# Side-chain preferences of a minibinder against an archaeal protein kinase

The target is a serine/threonine protein kinase from unclassified Theionarchaea, and the sequence considered here may be a single domain of it. The site lies mainly near the C-terminus, where helices and adjoining loops present a hydrophobic patch bordered by charged and polar residues.

Target sequence: MTPDIYDVLNYPQRKKNKELEHVFDNLGVELIPFGEKKIFGVPVLGKGWSSIVIYGMFRGKKAAVKIQRADSHRISLKREASFLRIVNEHEIGPVLYHEGENFLIMEYLEGIPIRETVIEKKHIISFFEQCNVLDLLKIDHSQIQGGKHLIVGEKCWIIDFEKAGYRTPRNVSSLISELFLKKTAFARELKARFCIDKDYLIAAIRQYKHCFDGKVILDALQW

Starting minibinder of 63 residues: SDEEIKARLRRYARRVDKANPSYRRAVRVAQGLVEYEEFDTARKLLRKMESGALKLKYDDPDD

Predicted complex (target, then binder):
Amino acid sequence: MTPDIYDVLNYPQRKKNKELEHVFDNLGVELIPFGEKKIFGVPVLGKGWSSIVIYGMFRGKKAAVKIQRADSHRISLKREASFLRIVNEHEIGPVLYHEGENFLIMEYLEGIPIRETVIEKKHIISFFEQCNVLDLLKIDHSQIQGGKHLIVGEKCWIIDFEKAGYRTPRNVSSLISELFLKKTAFARELKARFCIDKDYLIAAIRQYKHCFDGKVILDALQW
Amino acid sequence: SDEEIKARLRRYARRVDKANPSYRRAVRVAQGLVEYEEFDTARKLLRKMESGALKLKYDDPDD
């Protein structure tokens, strides 16, 4: 039995979605079975609680097509799209190419999560500057911890804005804690490599939360 | 007391260039903490500076 990428469009139900196929045909979206996850034996980029992510082509560009699961009635894709439109103006996040009713077409990111690759000072600076911009916009991503949404490739991308909101932002503090303060082998190595003093960095973070001036953090990093 | 930390920090800030110039930026952080009434954090950082225990990469001549 040959896997068909169009069998996944109604996941978790294994059936065709002719309405969505028609929409994709009209938009010029070509779905491609590719990725490290599988749905009904079909390779895909991801599957999560409320959505799946399928690799494809959109108007000559590599794309990630994020599709709401049939058993989900969340508005998380609408939330994600609204924040992506804002942060894309600041060159943050995957570029949003198109928002559909129950799907997003976004830039496909060729990269590796920050904790799964060797990173350099330039990568940390890029994520730090992006997190500082998010803080100044009063947008809290809320999923910076763990580093799985920090993608390193030819650029540094922050992904997955489905839980973002206008709240007291914690993007810089979450990033700096993950990179230098957590009791993980990853953070201990970075703290040692860059000669980070824990008490000084914590002091800088506390001041930063009042002023959102990234200079206090850079000073504590000695950069 | 809160006034005590402010006075200690002013005294330390006046002499940091002579005593330990690599700590200038940390002094500015402590001063900002005092402005925001984060006195316990400011006090901890100041004690670390006064004791010379604040380790910076610029304490190495190769930095």

The binder's second and third helices cover target Tyr200 and Ala203, reaching Arg206 and His210 on one side and Asp197 and Asp199 on the other. Its C-terminal loop runs past target Cys195 and Gln222. All structures and shifts in binding described here come from computation, not measurement. Each candidate is made from, and compared with, the best design so far, called the template.

## 1. Glu38→Pro and Ala53→Arg

Binder Glu38 forms a salt bridge with target Arg206 and a hydrogen bond with His210, while binder Ala53 only grazes target Asp197. Together, Glu38→Pro and Ala53→Arg are expected to lower affinity sharply. No reliable bound arrangement emerges. Losing the acid, stiffening its loop or enlarging residue 53 could each be responsible.

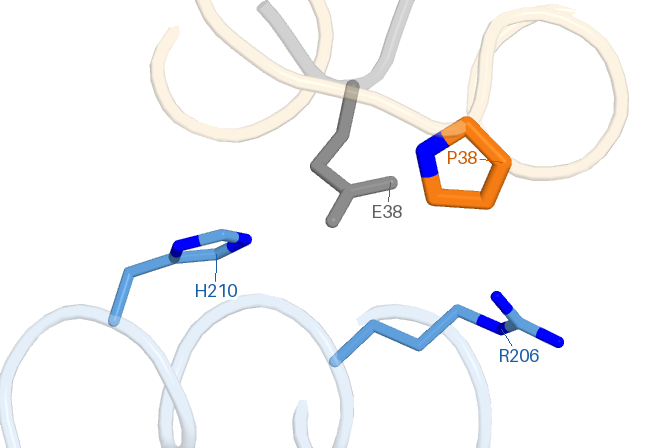
Glu38→Pro, with the old side chain in gray, the new one in orange, and target Arg206 and His210 in blue. The close-ups each come from a single predicted structure, whose polar contacts are dashed; the text follows the consensus of the predictions, so the two can differ.

## 2. Lys57→Leu

Binder Lys57 rests against target Cys195 and makes a backbone hydrogen bond to Gln222. Should it become leucine, recognition of the target is predicted to deteriorate. Leucine keeps these contacts and adds packing against Gln222, so the contacts do not explain the decline.

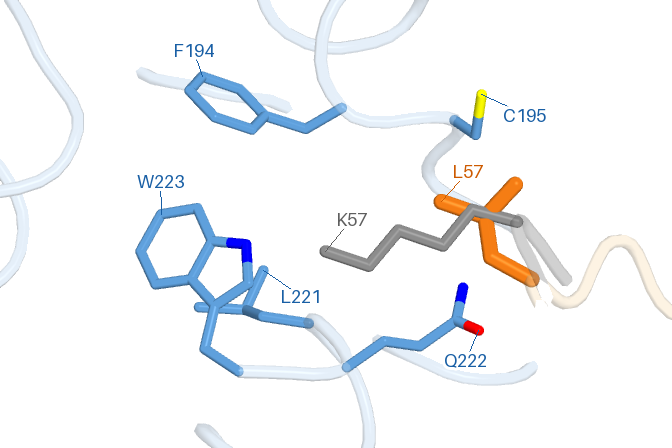
Lys57→Leu near target Phe194, Cys195, Leu221 and Gln222.

## 3. Val29→Ile and Arg43→Glu

Val29, in the binder's second helix, lies on target Tyr200 and Ala203, whereas Arg43, in the third, has no lasting target contact. The combination of Val29→Ile and Arg43→Glu boosts predicted affinity, and both changes enter the template.

Ile29 additionally reaches target Ala204, although binder Glu38 loses its salt bridge to target Arg206. The extra carbon probably fills space above the target's small alanines, but this candidate cannot divide the credit between the changes.

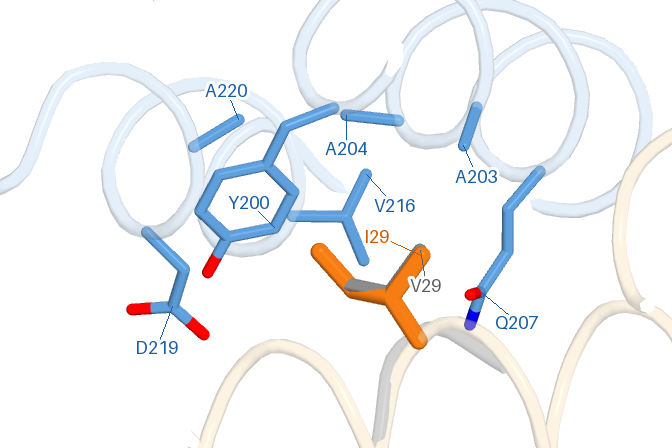
Val29→Ile among target Tyr200, Ala203, Ala204 and Val216.

## 4. Asp17→Leu

Asp17 sits in the binder's first helix, away from the interface. Once leucine is introduced here, the modelled interaction strengthens, and this candidate becomes the template.

Leu17 makes no sustained target contact either. Elsewhere, binder Glu38 regains its salt bridge to target Arg206 and binder Lys57 gains a hydrogen bond to the backbone of target Phe194, while binder Lys44 and Leu56 lose some packing. Leucine suits a helix better than aspartate does, so the benefit may come from a steadier fold.

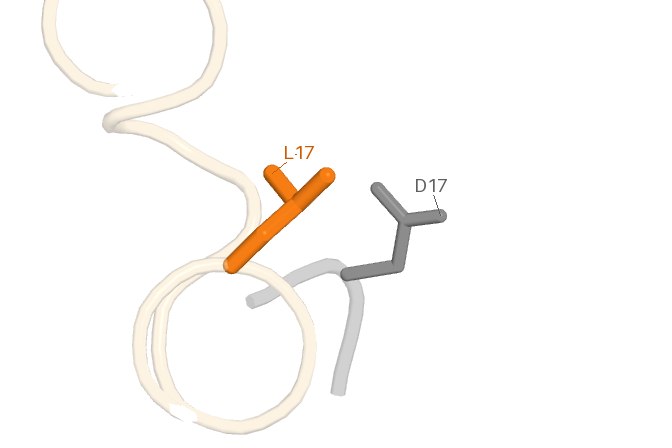
Asp17→Leu, with the earlier binder superposed on the new pose and no target residue near enough to draw.

## 5. Ala26→Ile and Ala53→Arg

Binder Ala26 nestles against target Tyr200 and hydrogen-bonds to it through the backbone, while binder Ala53 lies at the fringe of target Asp197. Set against the template, the variant with Ala26→Ile and Ala53→Arg shows far inferior predicted binding. It cannot be placed on the target with confidence. A branched side chain may crowd Tyr200, although Ala53→Arg, shared with the first candidate, could also account for the loss.

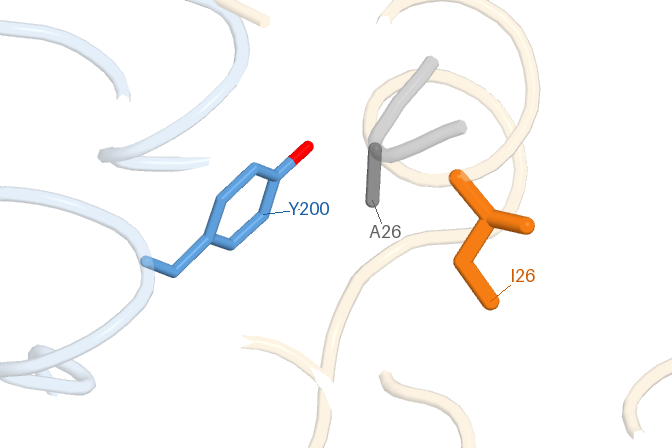
Ala26→Ile beside target Tyr200, with the variant superposed on the template's pose.

## 6. Ile29→Met

In the current template, binder Ile29 touches target Tyr200, Ala203, Ala204 and Val216. Ile29→Met is expected to lower affinity for the target. Methionine retains these partners and extends to Gln207, while binder Arg25 loses its packing against target Asp219. Wider reach need not mean better fit, and the compact, less flexible isoleucine probably matches this surface more closely.

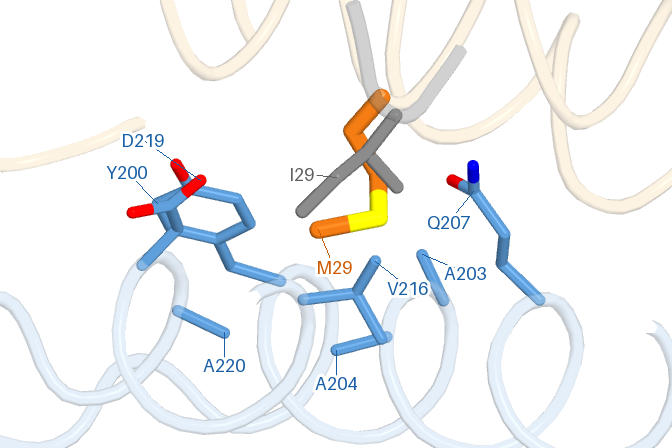
Ile29→Met with target Tyr200, Ala203, Ala204, Gln207 and Val216.

## 7. Lys57→Pro

Binder Lys57 now hydrogen-bonds to the backbones of target Phe194 and Leu221, besides contacting Cys195 and Gln222. Should proline replace it, recognition is predicted to deteriorate. Proline lies against Cys195, Leu221 and Gln222 but forms none of the former hydrogen bonds. It lacks both a side-chain amine and a backbone NH, which plausibly contributes to the loss.

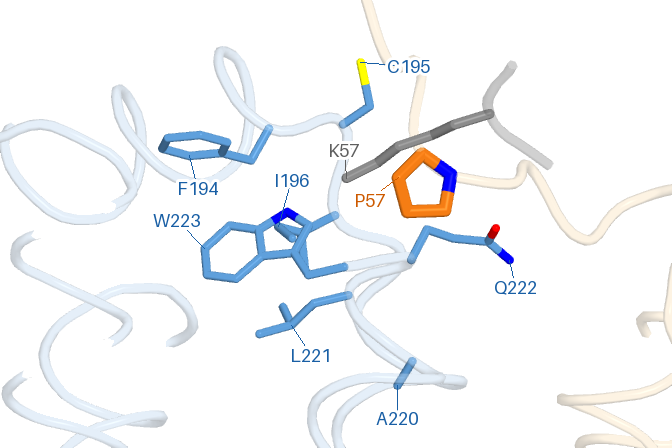
Lys57→Pro beside target Phe194, Cys195, Leu221 and Gln222.

## 8. Tyr36→Phe and Glu37→Leu

Tyr36, at the end of the binder's second helix, leans on target Gln207 and His210, and its neighbor Glu37 has no regular target partner. Pairing Tyr36→Phe with Glu37→Leu severely compromises predicted affinity.

Phe36 keeps the same packing and Leu37 stays off the target, although the binder's C-terminal loop loses hydrogen bonds to target Phe194 and Gln222. The local contacts do not explain so large an effect, which could stem from either change.

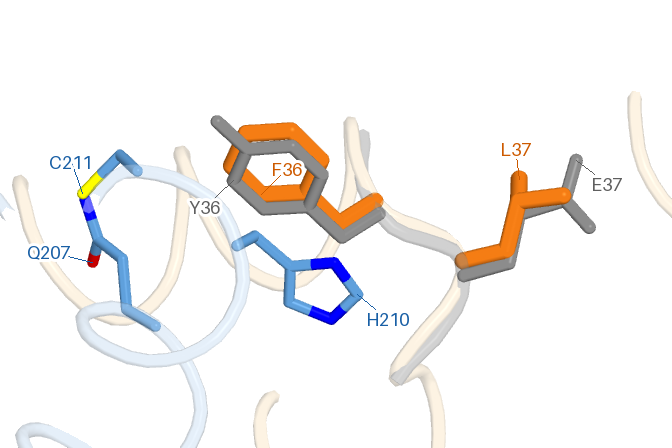
Tyr36→Phe and Glu37→Leu with target Gln207, His210 and Cys211.

## 9. Ala7→Glu and Ile29→Val

Ala7, in the binder's first helix, lies outside the interface, while Ile29 covers the patch around target Tyr200. Once Ala7→Glu and the reversion Ile29→Val are introduced, the computed interaction weakens. Valine retains only target Ala203, giving up Tyr200, Ala204 and Val216. This supports a preference for isoleucine, though a second change again prevents firm attribution.

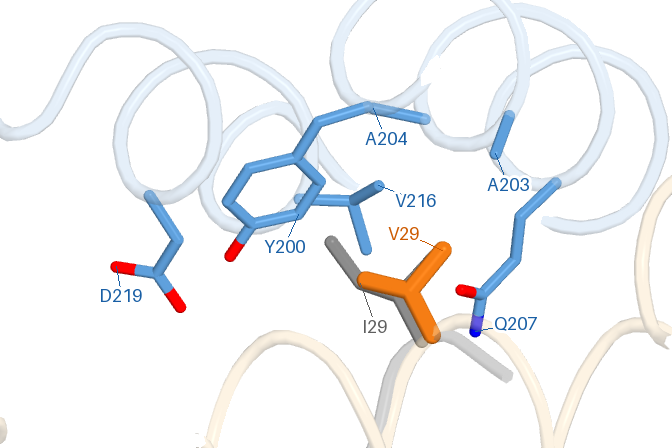
Ile29→Val with target Tyr200, Ala203, Ala204 and Val216.

## 10. Glu37→Lys

Glu37 lies in the loop between the binder's second and third helices without engaging the target. When the Glu37→Lys variant is compared with the template, its predicted binding is essentially indistinguishable, and the change is not retained. Lysine likewise finds no stable partner, suggesting that the sign of the charge matters little here.

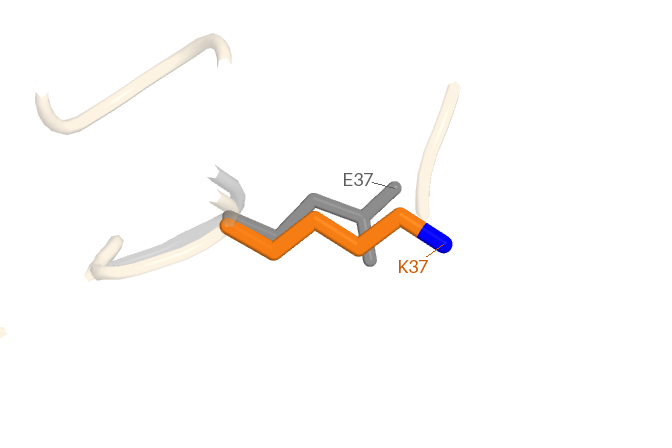
Glu37→Lys, with no target residue close enough to be shown.

## 11. Leu33→Phe and Lys55→Glu

Binder Leu33 fits against target Ala203, Arg206 and Gln207, and binder Lys55 makes a backbone hydrogen bond to target Gln222. Leu33→Phe with Lys55→Glu is expected to reduce affinity greatly. The binding geometry becomes uncertain. An aromatic ring may be too bulky between the helices, or the new acid may be unwelcome near the target's aspartates.

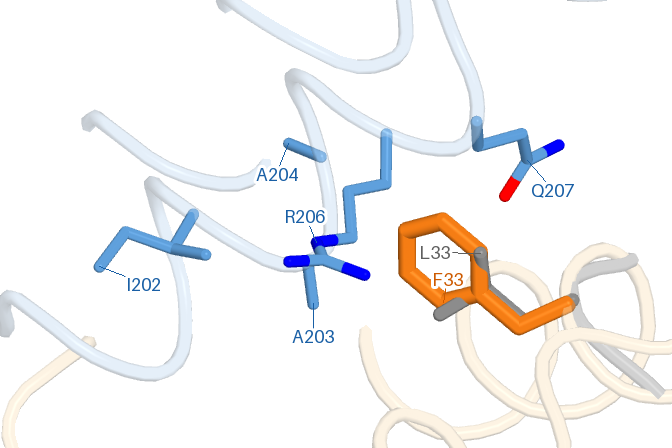
Leu33→Phe, overlaid on the template's pose, with target Ala203, Arg206 and Gln207.

## 12. Tyr36→Phe and Asp60→Ser

Binder Tyr36 contacts target Gln207 and His210, whereas Asp60, in the binder's tail, has no persistent target contact. Should Tyr36→Phe and Asp60→Ser both be made, recognition is predicted to deteriorate steeply. No dependable complex is obtained. Both candidates carrying Phe36 fare much worse, which hints that the tyrosine hydroxyl matters, although neither tests it alone.

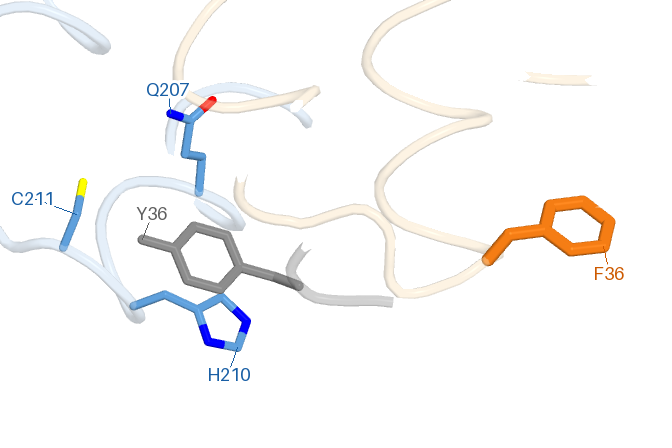
Tyr36→Phe, overlaid on the template's pose, with target Gln207, His210 and Cys211.

## 13. Lys48→Tyr and Lys57→Thr

Lys48, in the binder's third helix, forms salt bridges with target Asp197 and Asp199, while binder Lys57 bonds to the target backbone at Phe194 and Leu221. Combining Lys48→Tyr with Lys57→Thr heavily compromises computed affinity.

Tyr48 still touches the aspartates and hydrogen-bonds to Asp197, but the salt bridges vanish, including that from binder Lys44 to target Asp199. Thr57 contacts only target Gln222. Lost charge pairing is a likely cause, perhaps compounded by threonine's shorter reach.

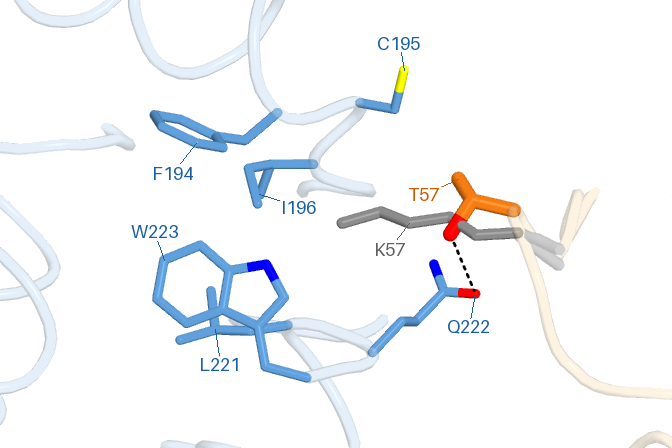
Lys57→Thr with target Phe194, Cys195, Leu221 and Gln222.

## 14. Lys55→Ile and Lys57→Gln

Binder Lys55 and Lys57 make backbone hydrogen bonds to target Gln222, and the latter also reaches Phe194 and Leu221. Set against the template, the variant with Lys55→Ile and Lys57→Gln has inferior predicted binding.

Ile55 scarcely meets Gln222. Gln57 preserves its packing and backbone bond but loses the links to Phe194 and Leu221. The loop therefore seems less firmly attached, with either change a possible cause.

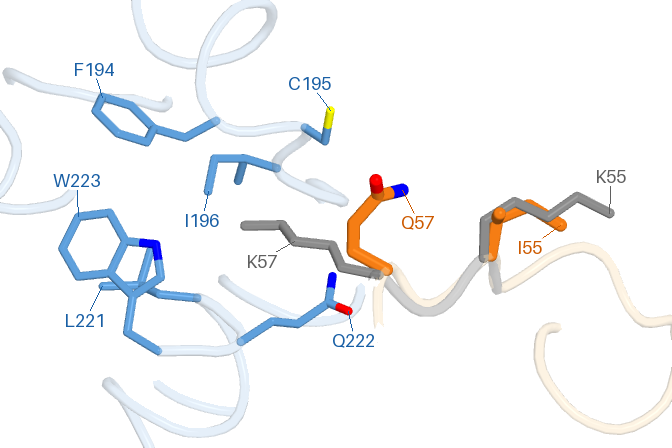
Lys55→Ile and Lys57→Gln near target Phe194, Cys195, Leu221 and Gln222.

## 15. Tyr12→Leu

Tyr12 belongs to the binder's first helix and has no consistent contact with the target. Once it becomes leucine, the modelled interaction persists much as before, and the template keeps its tyrosine. Leu12 also stays clear of the target and presumably serves the fold about equally well.

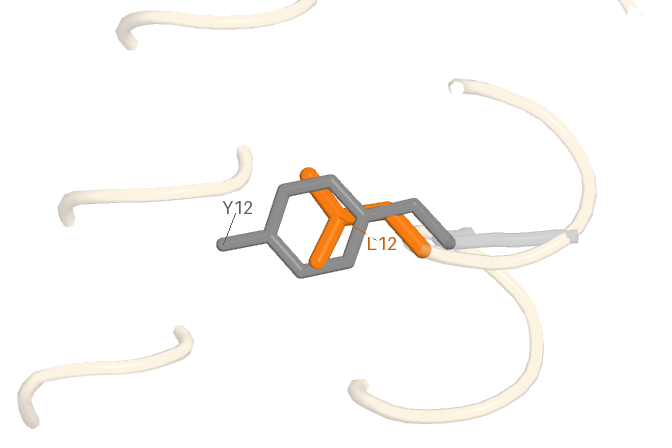
Tyr12→Leu, with no target residue within drawing distance.

## 16. Ala53→Ile

Ala53, in the loop after the binder's third helix, only brushes target Asp197. Ala53→Ile is expected to lower affinity drastically.

Isoleucine makes the same marginal contact, so the interface offers no direct explanation. The loop may need a small residue here to hold its shape. That reading also fits the two candidates containing Ala53→Arg, and it cautions against blaming their accompanying changes at binder positions 26 and 38.

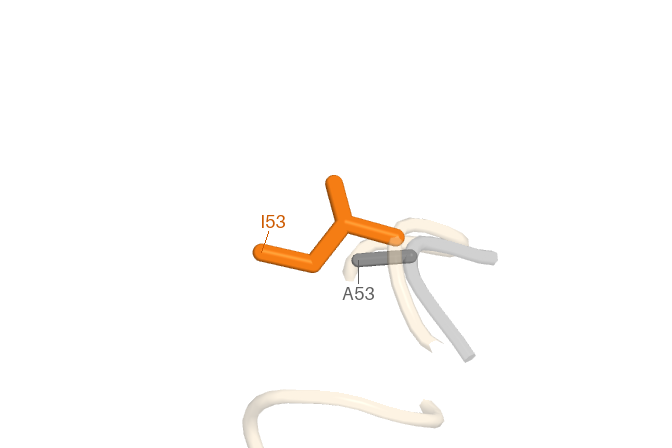
Ala53→Ile, with no target residue near enough to appear.

## 17. Leu45→Gln and Leu56→Ile

Leu45, in the binder's third helix, presses against target Tyr200, while binder Leu56 lightly touches target Gln222. Should Leu45→Gln and Leu56→Ile be made, recognition is predicted to deteriorate greatly. The variant has no convincing placement on the target. A polar amide probably suits the Tyr200 ring poorly, though altered branching at position 56 might also disturb the loop.

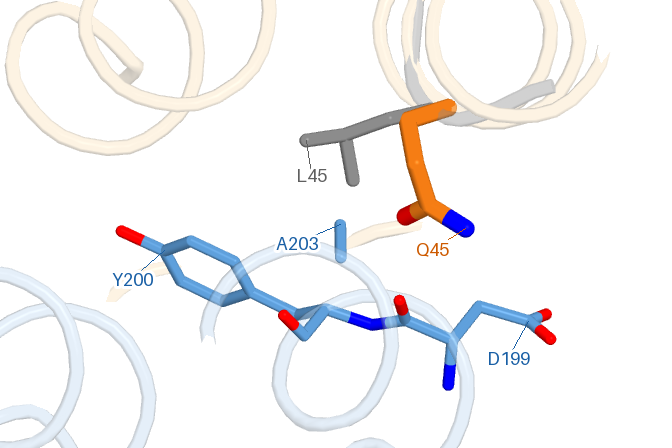
Leu45→Gln, superposed on the template's pose, with target Asp199, Tyr200 and Ala203.

## 18. Arg25→Asp and Lys57→Gln

Arg25, in the binder's second helix, lies against target Asp219 and near the similarly charged Lys215, while binder Lys57 links target Phe194, Leu221 and Gln222. Arg25→Asp with Lys57→Gln severely compromises predicted affinity. No trustworthy bound structure results. Asp25 might be repelled by target Asp219, but every replacement of Lys57 accompanies a decline, so the two effects cannot be separated.

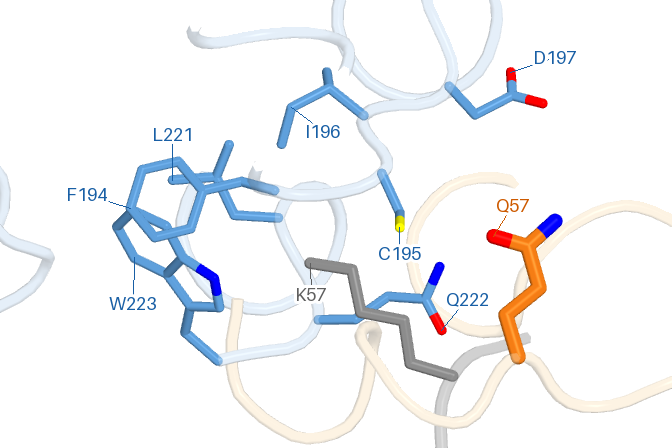
Lys57→Gln, superposed on the template's pose, with target Phe194, Cys195, Leu221 and Gln222.

## The resulting design

The best design overall is candidate 4, carrying Asp17→Leu, Val29→Ile and Arg43→Glu. Its predicted binding is far better than that of the starting design, and its interface is modelled with confidence.

Final sequence: SDEEIKARLRRYARRVLKANPSYRRAVRIAQGLVEYEEFDTAEKLLRKMESGALKLKYDDPDD

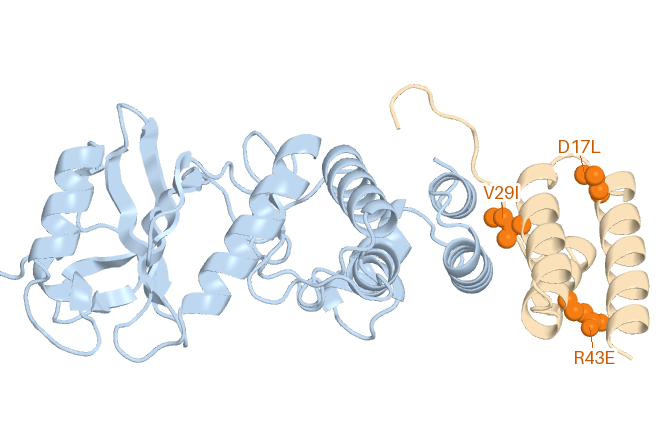
The whole final complex, with the target in pale blue, the binder in pale orange and the side chains that differ from the start as orange spheres.

## What the target asks of a binder

The predictions favor a closely fitted hydrophobic center over target Tyr200, Ala203 and Ala204. At binder position 29, isoleucine is preferred to methionine and probably to valine. Binder Ala26, Leu33, Leu45 and Leu54 complete this surface. Added bulk at 26 or 33 and polarity at 45 appear risky, although the evidence comes only from paired changes.

Around this center, the favored designs keep complementary polar groups. Binder Lys44 and Lys48 face target Asp197 and Asp199, binder Glu38 meets target Arg206 and His210, binder Tyr36 lies on target Gln207 and His210, and binder Arg25 sits beside target Asp219. The most direct evidence concerns binder Lys57, whose long, amine-tipped side chain can reach the target backbone and for which neither leucine nor proline is an adequate substitute.

Positions with little or no target contact also matter. The predictions favor leucine over aspartate at binder position 17 and tolerate Tyr12→Leu and Glu37→Lys, but they argue strongly against a bulky replacement for Ala53.